# Reshaping a Minibinder for a SPOR Domain-Containing Protein

Our target is a SPOR domain-containing protein from Flavobacteriaceae.

Here is the target sequence: MKILFFILCISWSLTAKAQNTSVNIQKLDSLLLLKKNMIKNHDIKSFYTIQLFSGNRKNAENAKTEYDSKDYKYPVTIEYETPNYKVWIGQFRTKLYADKAFNEIKKDYPNALILRPG

And here is the starting minibinder: SDELQIAQDQTAPDMMKGFDRGLTEARSAIENPNSSQKEIEAILAKTAEAGKAIEDFLDFIDAQ

In silico complex, binder last:
């Protein structure tokens, strides 16, 4: 009698936990699908950046060093996108902010490109 | 209009970051064997509210 009650209680708990996990995953998956659809349907952008240079590693490192010497406020990174090393400055939430940053730097970097990675 | 494009470009990414944080928190809680069902349900509900707020904002923008 007591052993049967323990087995039934354990079985009930395992079944309830498995059902809850399945429902939780279904809810998470529906929210992930909502995110995907909102991004697709409304063209939600993550950020804009400004590319100053694309080329080999040595020249990208030199370009970064030159940019650092100019005391601009925008953070700089070197990104590898096969086969090139790229120098990017800033992460801008809007094209308007990217345009303002480009206008500030364009005398030094007239060939810079505004792009949206992804 | 330009004003609507600016609003979408500035507001929607920020709202999406909050939604993304909720999604990450929910996944972590579901995968954690020590999380209670009540905790998981609270995170999912908060995250769903954040997602609905974005959807309502975007639907408003699209209706203009």
């Amino acid at each position: 009698m007591k052993i049967l009650f323990f087995i039934l209680c354990i079985s009930w708990s395992l079944t309830a936990k498995a059902q809850n996990t399945s429902v939780n995953i279904q809810k998470l998956d529906s929210l992930l699908l909502l995110k995907k659809n909102m991004i697709k349907n409304h063209d939600i952008k993550s950020f804009y950046t400004i590319q100053l240079f694309s080329g080999n590693r040595k020249n990208a490192e030199n370009a970064k060093t030159e940019y650092d010497s100019k005391d601009y406020k925008y953070p700089v990174t070197i990104e590898y996108e096969t086969p090139n090393y790229k120098v990017w400055i800033g992460q801008f939430r809007t094209k308007l902010y990217a345009d303002k940053a480009f206008n500030e730097i364009k005398k030094d970097y007239p060939n810079a490109l505004i792009l949206r990675p992804g | 209009s330009d004003e609507l494009q600016i609003a979408q470009d500035q507001t929607a990414p920020d709202m999406m970051k909050g939604f993304d944080r909720g999604l990450t928190e929910a996944r972590s809680a579901i995968e954690n064997p020590n999380s209670s069902q009540k905790e998981i349900e609270a995170i999912l509900a908060k995250t769903a509210e954040a997602g609905k707020a974005i959807e309502d904002f975007l639907d408003f923008i699209d209706a203009q």

Every structure and outcome we discuss is a computational prediction, and none has been measured.

## 1. Leu44Pro

We begin with the starting design as our template, the best design so far. In the binder's second helix, Leu44 rests against target Asn24, Lys27 and Leu28, and we make it proline.

The result is a large predicted loss, and the candidate can no longer be placed reliably on the target. Proline lacks leucine's reach and disrupts helices, so it probably undermines this packing. We keep leucine.

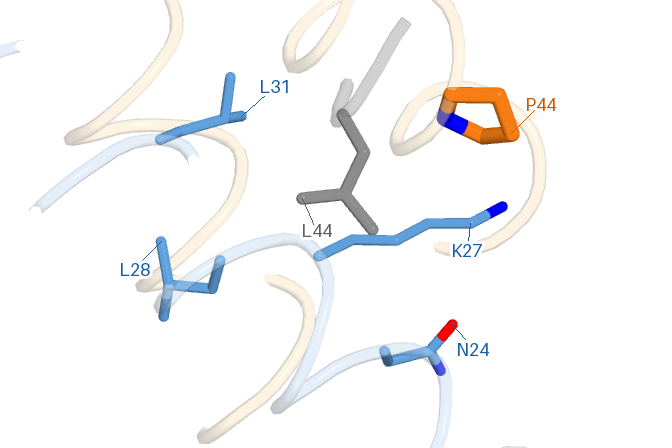
Leu44Pro is overlaid on the template's pose, with the old side chain gray, the new one orange, and target Asn24, Lys27, Leu28 and Leu31 blue. Only one of the repeated predictions is pictured each time, with dashes for its possible hydrogen bonds; only those that persist from model to model count as bonds in the text.

## 2. Leu58Phe

Farther along that helix, binder Leu58 lies against target Met38 and His42. What happens with phenylalanine?

Predicted binding stays about level, so the template stands. The ring meets target His42 and Ile44 but leaves Met38, and binder Asp62 loses its hydrogen bond to target His42. This looks like an even trade of contacts.

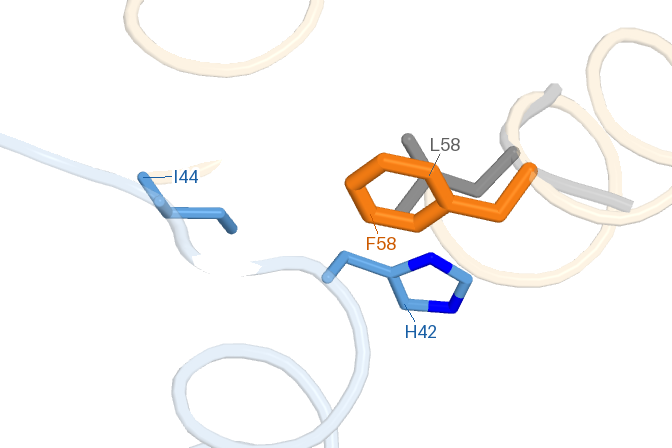
Leu58Phe is shown with target His42 and Ile44, the old binder overlaid on the new pose.

## 3. Gln5Asp

Now we cross to the binder's first helix, where Gln5 has no consistent partner on the target, and put in aspartate.

We get neither a predicted gain nor a loss. The shorter, negatively charged side chain only grazes target Thr94, probably too lightly to matter, and we leave it behind.

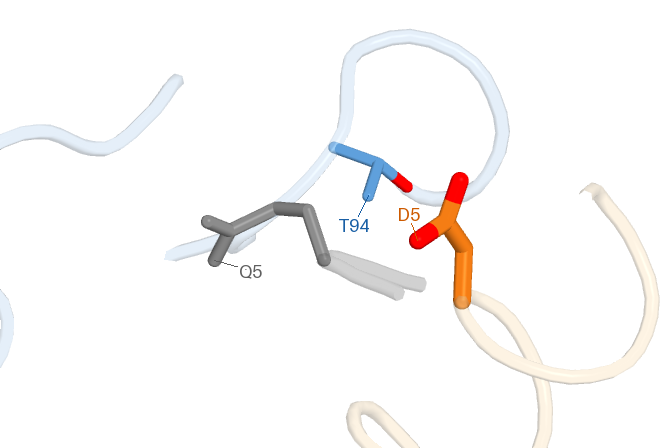
Gln5Asp appears beside target Thr94, with the old binder superimposed on the new pose.

## 4. Asp14Asn

Binder Asp14, also in the first helix, makes no lasting contact with the target. Asparagine keeps its size and removes its charge.

The prediction hardly moves, and the template keeps aspartate. Asparagine finds no partner either, which suggests that the target is indifferent to this charge.

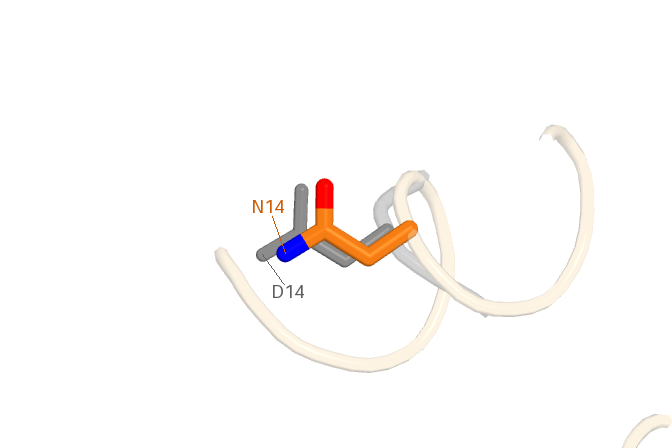
Asp14Asn is overlaid in the new pose, with no target residue near enough to draw.

## 5. Ala48Leu

In the second helix, binder Ala48 just brushes target Leu31. This candidate extends it to leucine.

It comes out about even with the template and is set aside. The new leucine does settle against target Leu31, a chemically sensible pairing. Perhaps it adds little because binder Phe19, Leu23 and Thr47 already cover that residue.

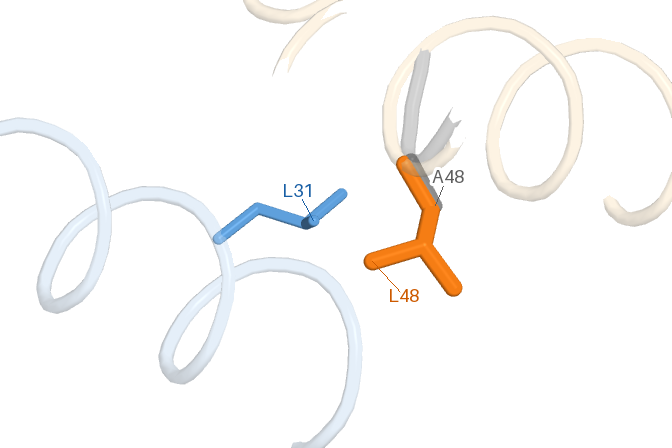
Ala48Leu is drawn with target Leu31, the old binder placed on the new pose.

## 6. Asp9Gln

Binder Asp9, in the first helix, makes glancing contact with Arg93 and Thr94 in a target loop. We try the longer, neutral glutamine.

There is no appreciable predicted change, so aspartate stays. Glutamine lies more fully against target Arg93, but giving up a negative charge beside an arginine may cancel that benefit.

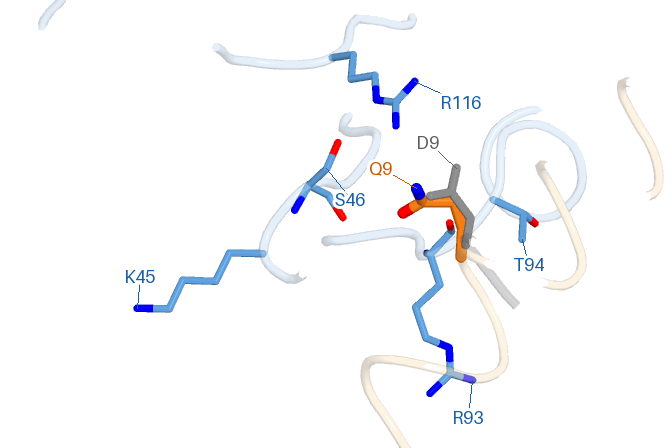
Asp9Gln is shown among target Lys45, Ser46, Arg93, Thr94 and Arg116.

## 7. Ile54Leu

Binder Ile54, in the second helix, sits against target Met38. Leucine has the same atoms, with the branch one carbon farther from the backbone.

This brings a predicted gain, and the candidate becomes our template. Leu54 still meets target Met38, while binder Leu58 now also reaches target Ile44. Leucine generally suits a helix better than isoleucine does, and its shape may let this stretch settle more snugly onto the hydrophobic surface.

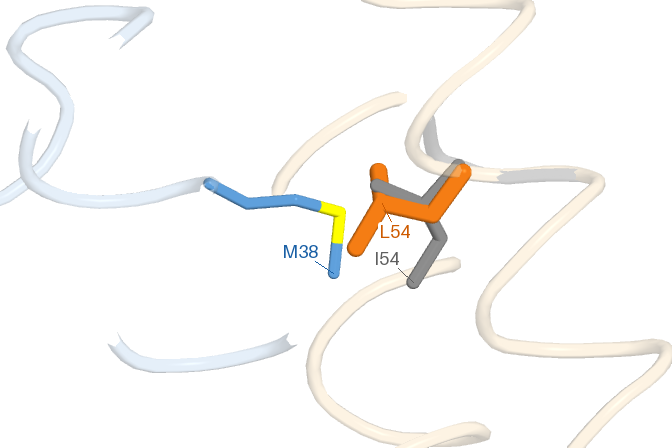
Ile54Leu appears with target Met38, the old binder overlaid on the new pose.

## 8. Gln10Asp

In the template that now carries Leu54, the first helix's Gln10 lightly touches target Pro75. We shorten it to aspartate.

Predicted binding is much the same, and we retain glutamine. Aspartate has no regular contact with the target, so the original touch was probably worth little.

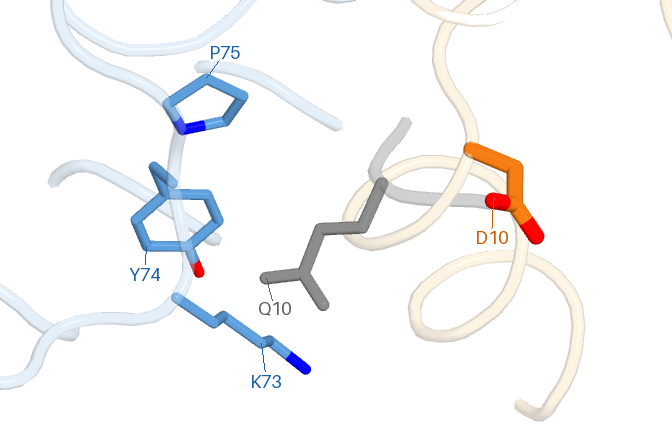
Gln10Asp is drawn near target Lys73, Tyr74 and Pro75.

## 9. Gln10Asn

We take the same binder Gln10, at the edge of target Pro75, and substitute asparagine.

Again we see no predicted gain or loss, and the template stands. Asparagine skims target Gln91 instead. Charged or neutral, a shorter side chain seems to make little difference at this loosely engaged position.

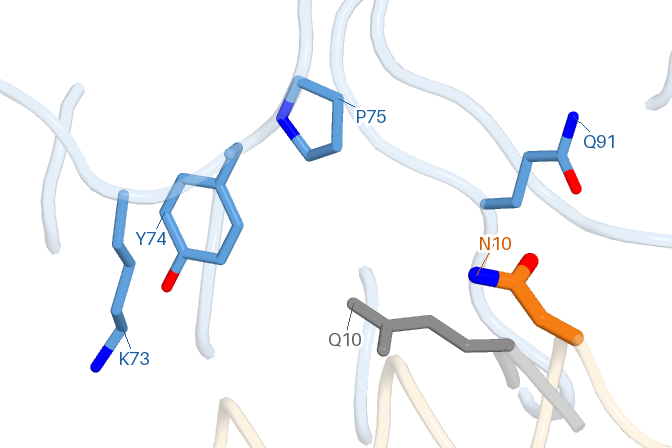
Gln10Asn is shown with target Lys73, Tyr74, Pro75 and Gln91.

## 10. Asp14Glu, Glu55Lys and Asp59Glu

This candidate combines three changes. Binder Asp14, which has no stable target contact, becomes glutamate. In the second helix, Glu55, lying against target Met38, becomes lysine, and Asp59, hydrogen-bonded to target His42, becomes glutamate.

Together they leave the prediction about where it was, and none is adopted. Binder Glu14 remains unengaged, Lys55 only grazes target Leu34 and Met38, and Glu59 keeps just a light touch on target His42. Meanwhile, binder Asp9 settles against target Arg93. Small effects may be cancelling, but we cannot separate them.

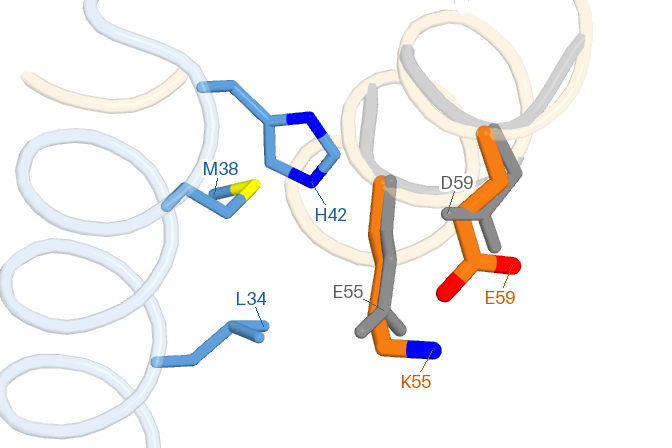
Glu55Lys and Asp59Glu appear with target Leu34, Met38 and His42, the old binder superimposed on the new pose.

## 11. Glu55Asn

Here binder Glu55, the neighbor of target Met38, changes on its own to asparagine.

The predicted outcome is a tie, so glutamate remains. Asparagine rests against both target Leu34 and Met38. Those partners are uncharged, which may explain why the position seems to have no particular need for an acid.

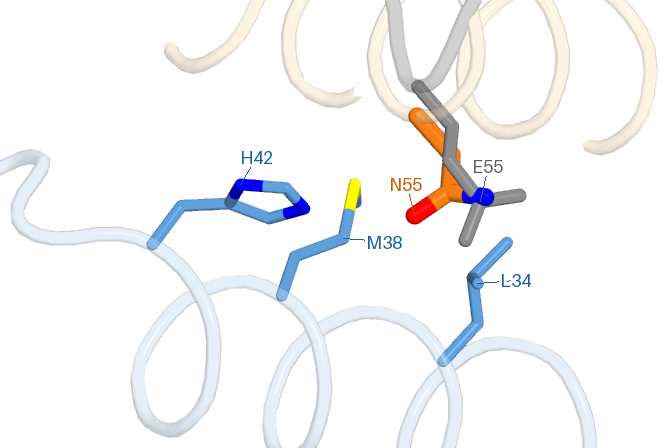
Glu55Asn is shown beside target Leu34, Met38 and His42.

## 12. Gln5Trp

We return to binder Gln5, which in the present template leans on target Tyr97. Suppose we make it tryptophan.

No real predicted gain or loss follows, and we keep the template. For all its size, tryptophan makes only faint contact with target Tyr97. An aromatic neighbor is apparently no guarantee that two rings will fit together.

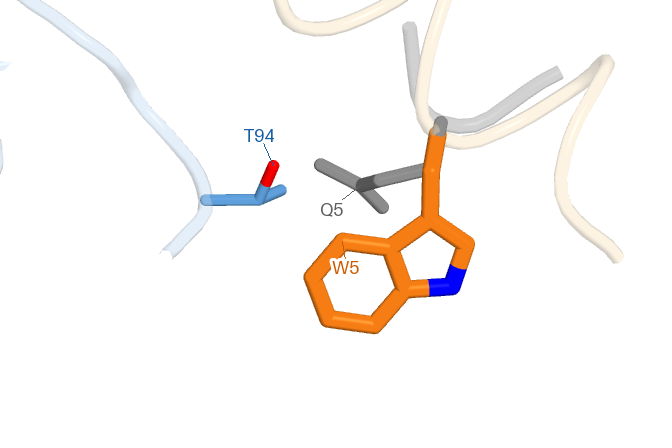
Gln5Trp is drawn with target Thr94, the old binder placed on the new pose.

## 13. Gln5Asn

Starting again from binder Gln5 against target Tyr97, we go smaller, to asparagine.

Predicted binding holds steady, and this change is also left behind. Asn5 has no persistent target contact, but the binder shifts, bringing its Pro13 against target Phe47. With aspartate, tryptophan and asparagine all tolerated, position 5 probably contributes little.

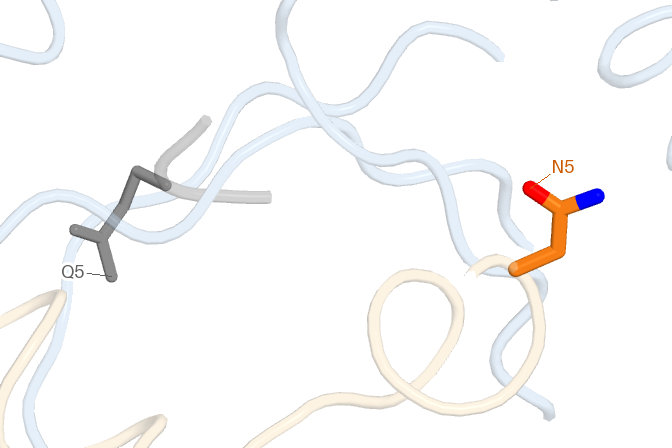
Gln5Asn is overlaid in the new pose, with no target residue within drawing range.

## 14. Ile6Glu, Leu44Tyr and Lys52Phe

In the first helix, binder Ile6, which contacts target Tyr74, becomes glutamate. In the second, Leu44, seated against target Asn24, Lys27 and Leu28, becomes tyrosine, and binder Lys52, with no regular target partner, becomes phenylalanine.

The predicted loss is large, and we discard all three. With no dependable pose, we have no new contacts to inspect. Tyrosine may be too bulky for leucine's site, or glutamate may sit poorly against an aromatic ring. Both candidates that replace Leu44 fare badly, hinting that its fit matters, but we cannot blame one change here.

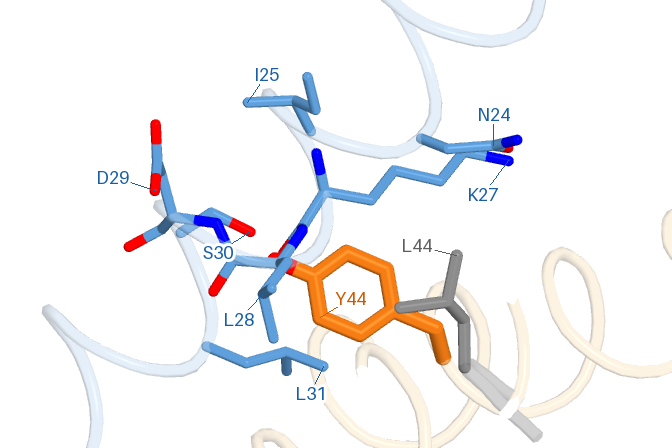
Leu44Tyr is overlaid on the template's pose, near target residues including Asn24, Lys27, Leu28 and Leu31.

## 15. Pro13Tyr

Binder Pro13 sits within the first helix and, in the template, has no sustained contact with the target. We replace it with tyrosine.

Here we get a predicted gain, and Tyr13 joins Leu54 in the template. Its ring lies against target Phe47 and Gln91, while binder Asp9 now presses against target Arg93 and forms a salt bridge with it. Tyrosine probably helps by spanning the gap to these loop residues. Removing proline may also steady the helix, and this candidate cannot distinguish the two effects.

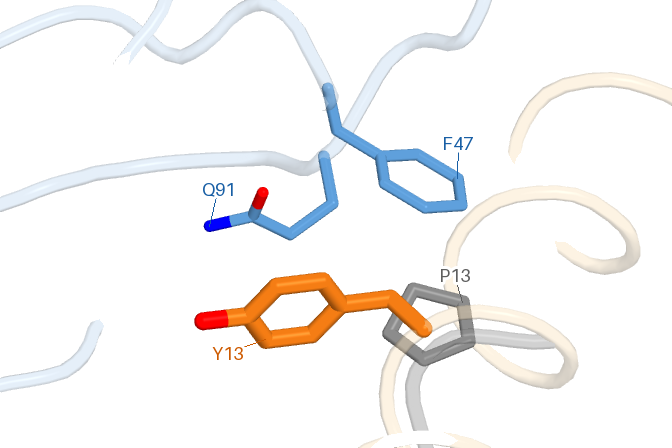
Pro13Tyr is shown with target Phe47 and Gln91.

## 16. Ile40Val

Early in the second helix, binder Ile40 contacts target Asn24. Valine trims it by one carbon.

The prediction is essentially unchanged, so we stay with isoleucine. Valine still reaches target Asn24, suggesting that the extra carbon is dispensable. Binder Ala12 also picks up target Phe47, with no evident benefit.

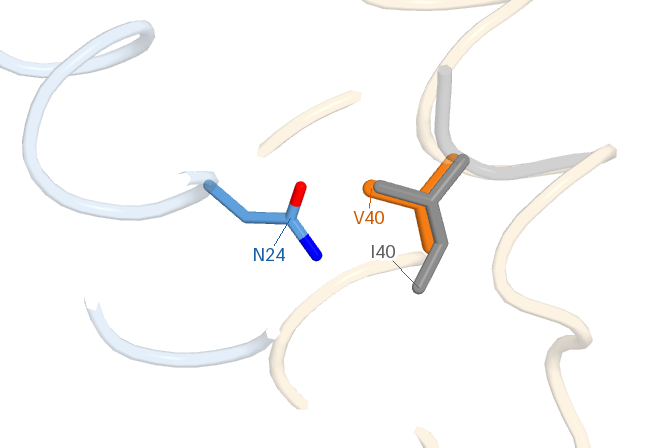
Ile40Val appears beside target Asn24.

## 17. Ile6Met, Asp14Asn and Ile43Val

Binder Ile6, now resting against target Lys73 and Tyr74, becomes methionine. Two binder residues without consistent target contacts change with it: Asp14 to asparagine and, in the second helix, Ile43 to valine.

The combination yields a predicted gain, and all three enter the template. Met6 nestles against target Tyr74, Phe92, Tyr97 and Lys100, and binder Asp2 gains contact with that same lysine. Binder Asn14 and Val43 remain unengaged.

Methionine is the plausible contributor, since its flexible, sulfur-containing chain suits aromatic surroundings and Asp14Asn alone was neutral in an earlier template. Still, no candidate isolates Ile6Met, so the gain belongs to the set.

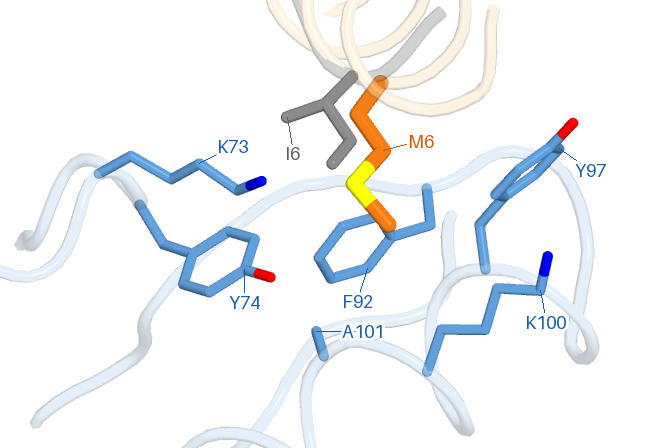
Ile6Met is drawn among target Lys73, Tyr74, Phe92, Tyr97, Lys100 and Ala101.

## What this target wants from a binder

Candidate 17 is our best design overall. It carries Ile6Met, Pro13Tyr, Asp14Asn, Ile43Val and Ile54Leu, which together give a large predicted gain over the start and a confidently modelled interface.

Here is its sequence: SDELQMAQDQTAYNMMKGFDRGLTEARSAIENPNSSQKEIEAVLAKTAEAGKALEDFLDFIDAQ

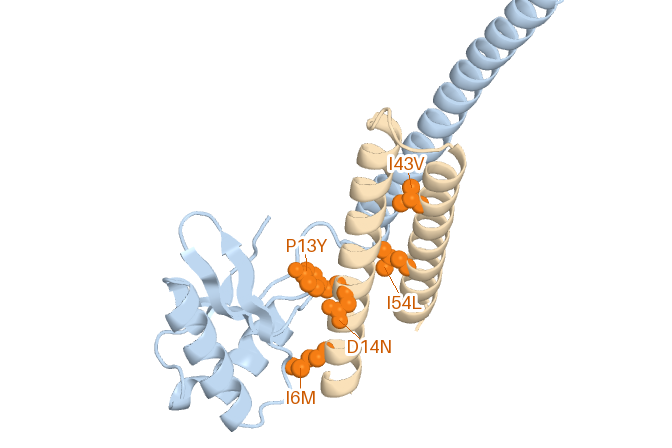
The whole final complex shows the target in pale blue and the binder in pale orange, with side chains that differ from the start as orange spheres.

So what do the predictions favor? First, they favor a hydrophobic face along the target's helical stretch. Binder Phe19 and Leu23 cover target Leu31 and Lys35, binder Met16 meets target Ile39 and Ile44, and binder Leu44 sits against target Asn24, Lys27 and Leu28. Beside target Met38, leucine is preferred to isoleucine at binder position 54, while position 58 accepts leucine or phenylalanine.

Second, they favor a first helix that reaches the target's aromatic residues. That means tyrosine over proline at binder position 13, facing target Phe47, and probably a flexible hydrophobic residue such as methionine at position 6, among target Tyr74, Phe92 and Tyr97.

Around this packing, the best model pairs binder acids with target bases: Asp2 with Lys100, Glu3 with Lys73, Asp20 with Lys35, and both Asp9 and Asp62 with Arg93. Binder Gln37 hydrogen-bonds to target Asn24, as binder Asp59 and Asp62 do to target His42. Most of these pairings are individually untested.

Finally, the predictions give little reward for the substitutions tried at binder positions 5, 10 and 55, or for extra bulk at 48, so a new contact is not automatically a gain. They argue against proline at position 44 and against combining Glu6, Tyr44 and Phe52. The design they favor keeps Leu44, preserves the hydrophobic face, and extends its packing toward the target's aromatic residues.